Designing a minibinder for a Bacillus beta-propeller protein

Target, a YNCE-like beta-propeller domain-containing protein from the Bacillus cereus group (possibly one domain of it): MFTLDGTRAYVTNQNSNTVSVINTATNAVINTINVGTEPVGIDITPGGNLIYVVNKVSNNVSVINVATNTVIDTISVGLSPDQVTIIPDGTRAYVTNQASNTVSVIDIATNTVITNVPVGVAPTGIATGTICE

Starting minibinder, 90 residues: MKKKYKIEVKVKFPKKAKKPGYKQVKVTLPNGEEVYVVVIYFPKDKEVDALVFDKDGNLLAMYHQDKEGDIRLMDATVDFDFEVEVEEED

A model of the two together, with the target as the first chain:
Amino acid sequence: MFTLDGTRAYVTNQNSNTVSVINTATNAVINTINVGTEPVGIDITPGGNLIYVVNKVSNNVSVINVATNTVIDTISVGLSPDQVTIIPDGTRAYVTNQASNTVSVIDIATNTVITNVPVGVAPTGIATGTICE
Amino acid sequence: MKKKYKIEVKVKFPKKAKKPGYKQVKVTLPNGEEVYVVVIYFPKDKEVDALVFDKDGNLLAMYHQDKEGDIRLMDATVDFDFEVEVEEED
């Protein structure tokens, strides 16, 4: 994953529980950041100031400050999270929790889970899918 | 050639709600596959996020609808022709 100006890349290292910071001009590792256990998912805020790293085994999200390359927060989510997506206005992040079959909805301003939404539970509402050929 | 399956979802949320709410709908696609559409309504801003999951819990697509009703694709491994209508009820 690249910073907005393309000068840095952030790479998750699942086996070492770190994120490598790479200078894209030199391909050198310029920093190594300790995160949670088994980092997999990664995304950056639209403003380019924060990176969210999903730690699959420790069931949390590490929040990295891009300016300092330090973890400034850790957010507990559901079981076996694997993907994080930050919406374009930068106000919310969604973390899929595969083992608990939920999505954690994160408020980025506070780094708190607003709610955990179940997936695959019998619906209470009615909807139909139609197909466009 | 490539085709987008159409998904149309209509859900109801309480008119007086102050906190975000969610509803989930199971949709059977024409190829027989089932997907789960999670609709999250933010009543303060009158915005909607919609997430489409396969039967195994993998996220296929994510959509955002603003207060004017305009839908944007936020992320996708599979894109749909997606419409959502949220109705407030007493």

The site spans target strands bearing T85, R92, Y94, T96, V103, V105, V117 and P118, and loops bearing I87, P88, D89, V119 and G120. All structures and outcomes here are computed, not measured.

Each design adds substitutions to the template, meaning the best design so far. Residues belong to the binder unless assigned to the target.

Problem 1. Describe the change in predicted affinity resulting from K6L, Y22A and K23Y.

Solution. Predicted affinity falls, so the starting design remains the template. In strand 2, Y22 rests against target V117 and P118, whereas alanine reaches only V117. Position 23 still only grazes target T124, and L6 gains a backbone hydrogen bond to target T130. Losing the ring is a plausible cause, though the whole binder also shifts.

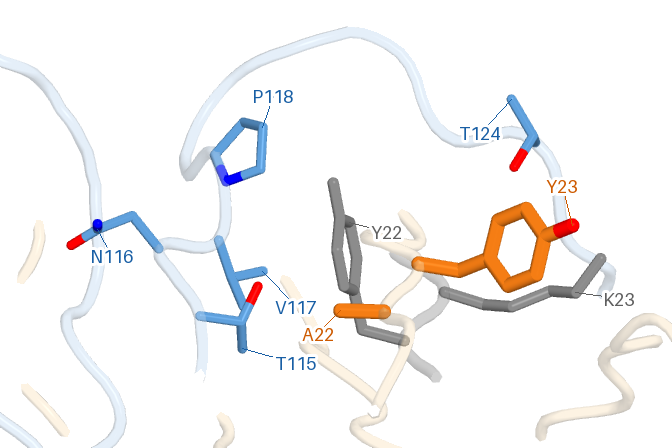
Y22A and K23Y near target V117, P118 and T124, with old side chains gray, new ones orange and target residues blue. Each close-up shows one of several predicted models, with close polar atoms joined by dashes; the discussion ignores those that don't recur across predictions.

Problem 2. Would dropping the design with Y5R, E8M and Q24N mean missing a better binder?

Solution. No, it is predicted to bind about the same, and the template stays. In strand 2, Q24 hydrogen-bonds to the target backbone at G120 and V121. The shorter asparagine bonds to the backbone of target P118 instead, suggesting that either amide can serve. Positions 5 and 8 lose only marginal contacts.

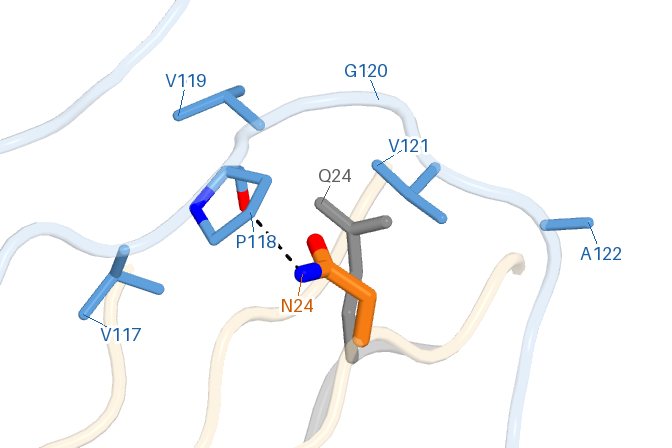
Q24N beside target V117 through A122.

Problem 3. Do I7L, K10A and F53E compromise binding relative to the template?

Solution. Yes, predicted binding weakens, and they are discarded. F53, in strand 4, covers target T96, V103 and V119. Glutamate keeps only V119 of these, adding a hydrogen bond to the target G120 backbone. The binder shifts, and Q24 and Y36 lose their hold on that glycine. Positions 7 and 10 had little contact to lose, so a charge on this mostly nonpolar patch is the likeliest cause.

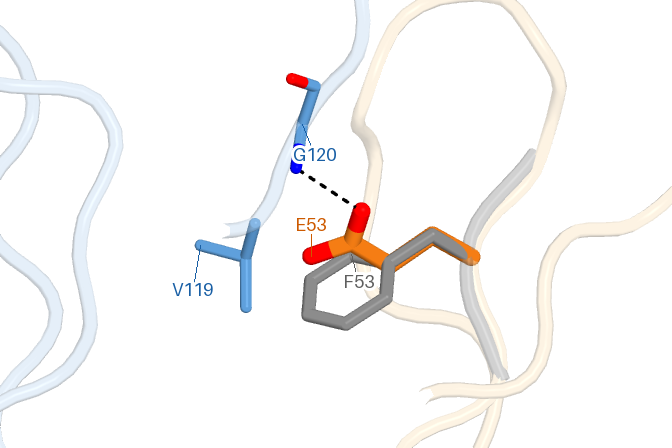
F53E near target V119 and G120, with the old binder laid onto the new pose.

Problem 4. Identify the impact of K19E, Y36F and M74V on binding strength.

Solution. Predicted binding strength increases, and this becomes the template. Loop position 19 makes no lasting contact either way. In strand 3, F36 lies against target G120 as tyrosine did. In strand 6, V74 keeps methionine's contact with target P88 but, in this model, not I87. These contacts do not explain the gain.

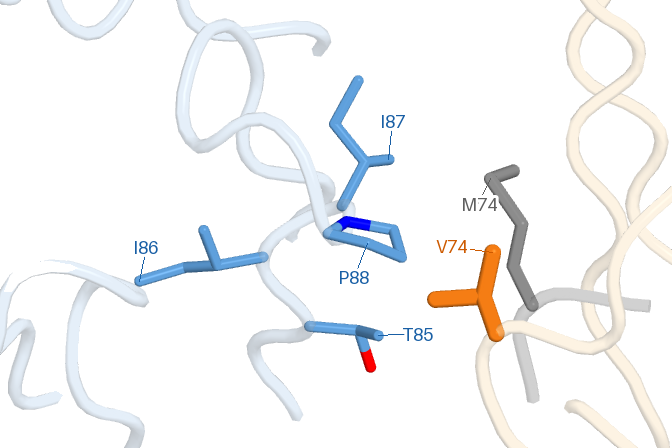
M74V beside target T85 through P88.

Problem 5. Is the design with Y5F, V11A, P30S and D75E one I'd regret ordering?

Solution. Not really; predicted binding is unchanged, and the template stays. In strand 6, E75 settles against target T85, which aspartate only brushed. F5 gains contact with target C132, S30 skims target T130 through C132, and position 11 stays out of the interface. Extra contact does not guarantee a benefit.

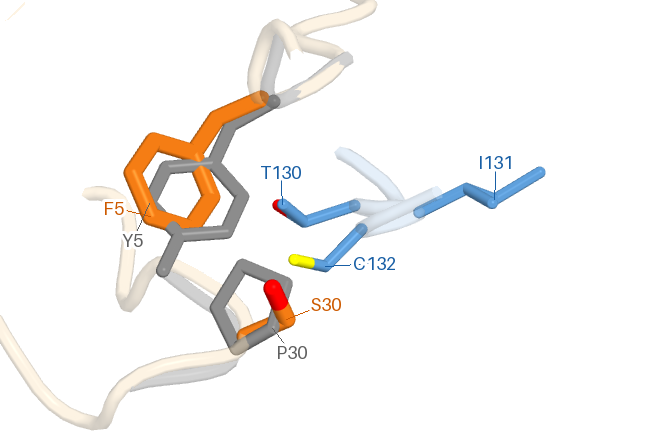
P30S and Y5F near target T130, I131 and C132, with the old binder laid onto the new pose.

Problem 6. Describe the change in predicted affinity resulting from K2S, R72Q and D75M.

Solution. Predicted affinity rises, and all three join the template. M75 packs against target T85, improving on aspartate's glancing touch. Q72 meets target P88 as arginine did, position 2 makes no lasting contact, and F53 slips off target T96. Since glutamate at 75 also reached target T85 without benefit, methionine's nonpolar character may matter, though its effect is not isolated.

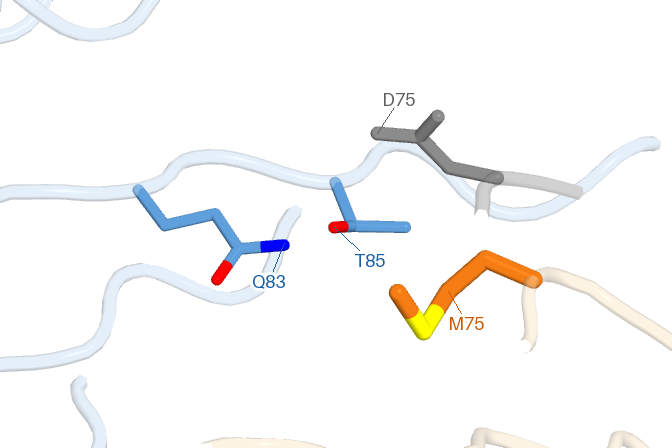
D75M beside target Q83 and T85.

Problem 7. Would dropping the design with P20E, V27L and D49N mean missing a better binder?

Solution. No, drop it; predicted binding declines. D49, in strand 4, forms a salt bridge with target R92 and a hydrogen bond with target Y94. Neutral asparagine keeps the hydrogen bond but loses the bridge, a plausible cost even though D45 now pairs with that arginine. Loop position 20 also moves from target I114 to T115, L27 meets target G129, and V74 loses a contact this template makes with target I87.

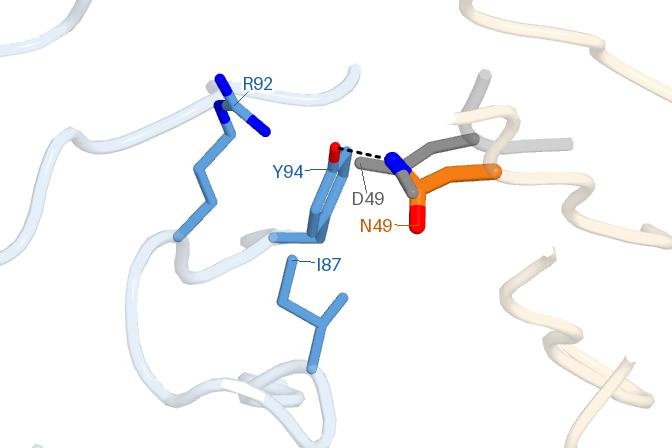
D49N beside target I87, R92 and Y94.

Problem 8. Do M1T, K10L and F42M compromise binding relative to the template?

Solution. Yes, modelled binding suffers, and the template stands. F42, in strand 3, lies against target R92 and V105, while methionine contacts only R92. Position 10 keeps its backbone hydrogen bond to target I126, and position 1 stays clear. A flat ring may fill this spot better than a flexible chain.

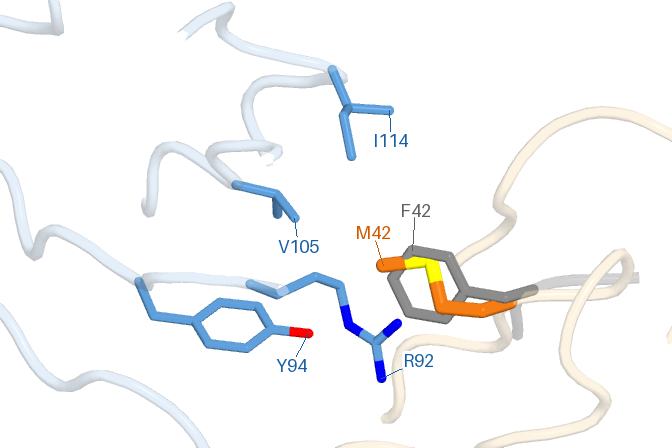
F42M among target R92, Y94, V105 and I114.

Problem 9. Identify the impact of Y5E, I40V and Q72Y on binding strength.

Solution. Predicted binding strength is about the same, so none is kept. In strand 3, the smaller V40 pulls back from target Y94 and V117. E5 loses target I131, while Y72 stays on target P88. Gains elsewhere, including a hydrogen bond from N58 to target Q98, may offset the lost packing, which includes that of F42 on target V105.

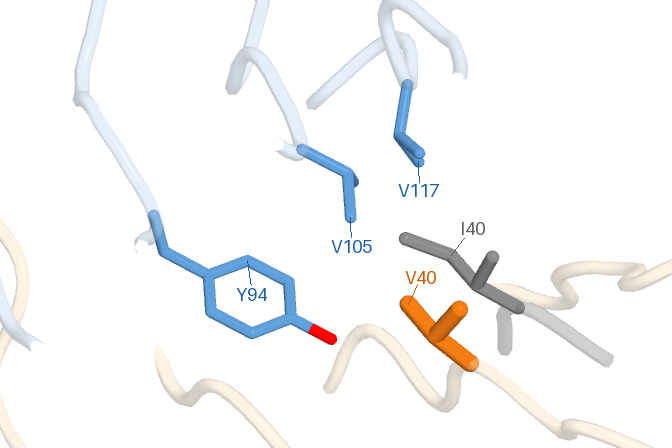
I40V near target Y94, V105 and V117.

Problem 10. Is the design with Y22F, F42M and L59I one I'd regret ordering?

Solution. Probably; predicted binding gets worse, and the template stays. F22 preserves the ring's contacts with target V117 and P118. M42 again misses target V105, and loop residue I59 loses leucine's contact with target T96. Two setbacks sharing F42M cast suspicion on it, although neither tests it alone.

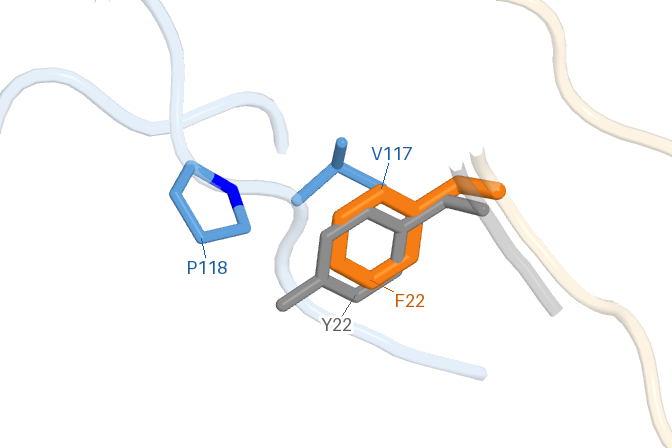
Y22F beside target V117 and P118.

Problem 11. Describe the change in predicted affinity resulting from Q24S, E47R and D49L.

Solution. Predicted affinity falls sharply, and the design is discarded. No reliable complex emerges, so only the old contacts offer clues. E47 and D49 both form salt bridges with target R92; the substitutions remove both and put a positive charge nearby. Leucine also cannot hydrogen-bond to target Y94 through its side chain, and serine may be too short to replace Q24's bonds to the target backbone.

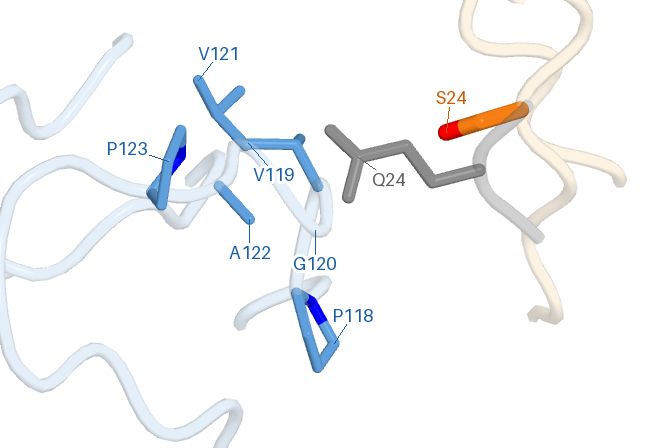
Q24S with target P118 through P123.

Problem 12. Would dropping the design with P30I, F42A, F53R and Q72R mean missing a better binder?

Solution. No, drop it; predicted binding declines steeply, and the binder cannot be placed with confidence. It loses the F42 ring from target R92 and V105, and the F53 ring from target V103 and V119. These losses probably outweigh the changes at P30, beside target I131, and at 72, where earlier templates carried arginine.

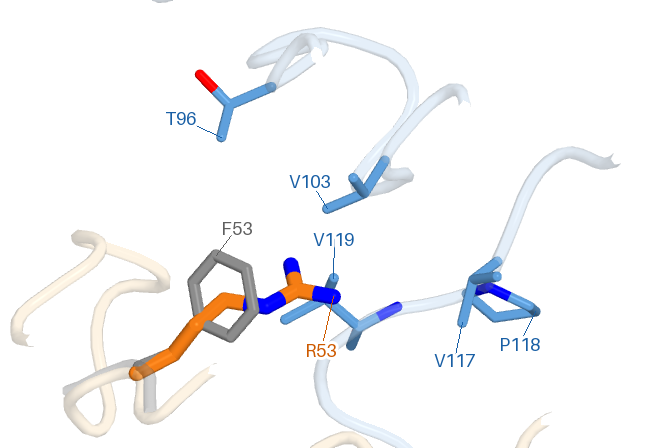
F53R near target T96, V103 and V119, with the variant laid onto the earlier design's pose.

Problem 13. Do K6V, F36R and M62K compromise binding relative to the template?

Solution. Yes, predicted binding is far worse, and none is kept. In the template, F36 lies on target G120, M62 in strand 5 on target T85 and Y94, and K6 along target T130. Burying charges in place of the two nonpolar side chains is probably costly, but the new complex is too uncertain to confirm this.

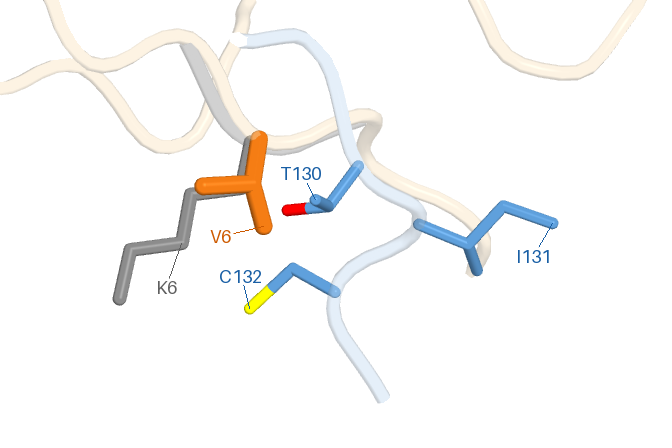
K6V near target T130, I131 and C132, with the variant laid onto the earlier design's pose.

Problem 14. Identify the impact of Y5F, Y22R and Q24L on binding strength.

Solution. Predicted binding strength decreases greatly, and the template stands. Lacking an amide, L24 loses the hydrogen bonds to the target backbone at G120 and V121, and F36 comes off that glycine too. R22 still contacts target V117 and P118, while F5 loses target I131. The missing amide is a likely cause, though the new charge at 22 may contribute.

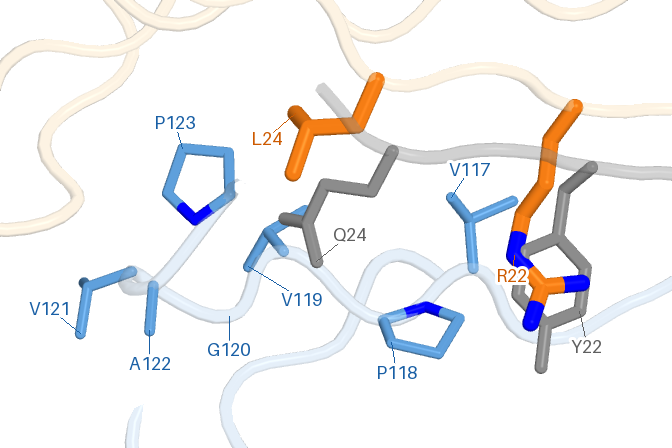
Q24L and Y22R along target V117 through P123.

Problem 15. Is the design with F36W, F53L and V74P one I'd regret ordering?

Solution. Probably; predicted binding gets worse, so the template stays. The larger W36 spreads from target G120 onto V119, V121 and P123. However, L53 loses target V103 and P74 loses target I87. Being nonpolar may not suffice at 53 without the ring's reach, and proline may also strain strand 6.

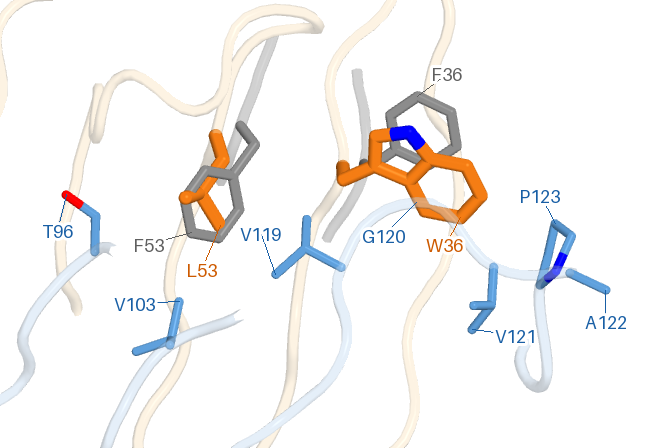
F36W and F53L near target T96, V103 and V119 through P123.

Problem 16. Describe the change in predicted affinity resulting from E8S, K16N, D45E and D90N.

Solution. Predicted affinity rises, and this becomes the template. None of the new residues contacts the target consistently. Position 8, in strand 1, even loses a backbone hydrogen bond to target T128; the other three lie in loops. F53 regains target T96, but the contacts otherwise leave the gain unexplained.

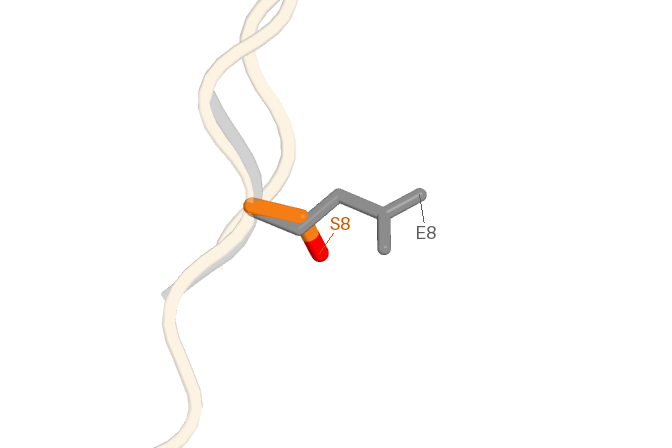
E8S, with the old binder laid onto the new pose and no target residue close enough to draw.

Design 16 is the best overall, with a confidently modelled interface and far better predicted binding than the start. It carries K2S, E8S, K16N, K19E, Y36F, D45E, R72Q, M74V, D75M and D90N.

Final sequence: MSKKYKISVKVKFPKNAKEPGYKQVKVTLPNGEEVFVVVIYFPKEKEVDALVFDKDGNLLAMYHQDKEGDIQLVMATVDFDFEVEVEEEN

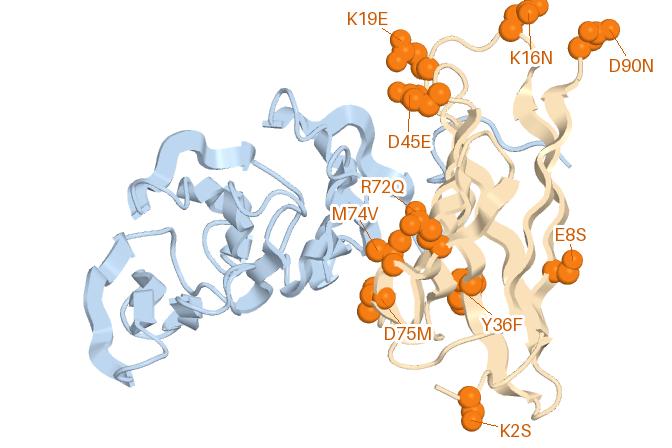
The final complex, with the target pale blue, the binder pale orange and side chains that differ from the start as orange spheres.

Because substitutions always come in groups, the preferences at single positions are inferences. The predictions favor a largely nonpolar sheet face: phenylalanine at 53 over target T96, V103 and V119, phenylalanine at 42 against target R92 and V105, and aromatic rings at 22 and 36 along target V117 to G120. I40, L51 and M62 surround target Y94, while V74 and M75 cover target T85, I87 and P88.

They also favor two polar anchors: an amide at 24 that bonds to the target backbone, and acids at 47 and 49 facing target R92, with D49 also bonding to target Y94. They disfavor removing those anchors, shrinking the rings at 22, 42 or 53, and placing charges at 36, 53 or 62.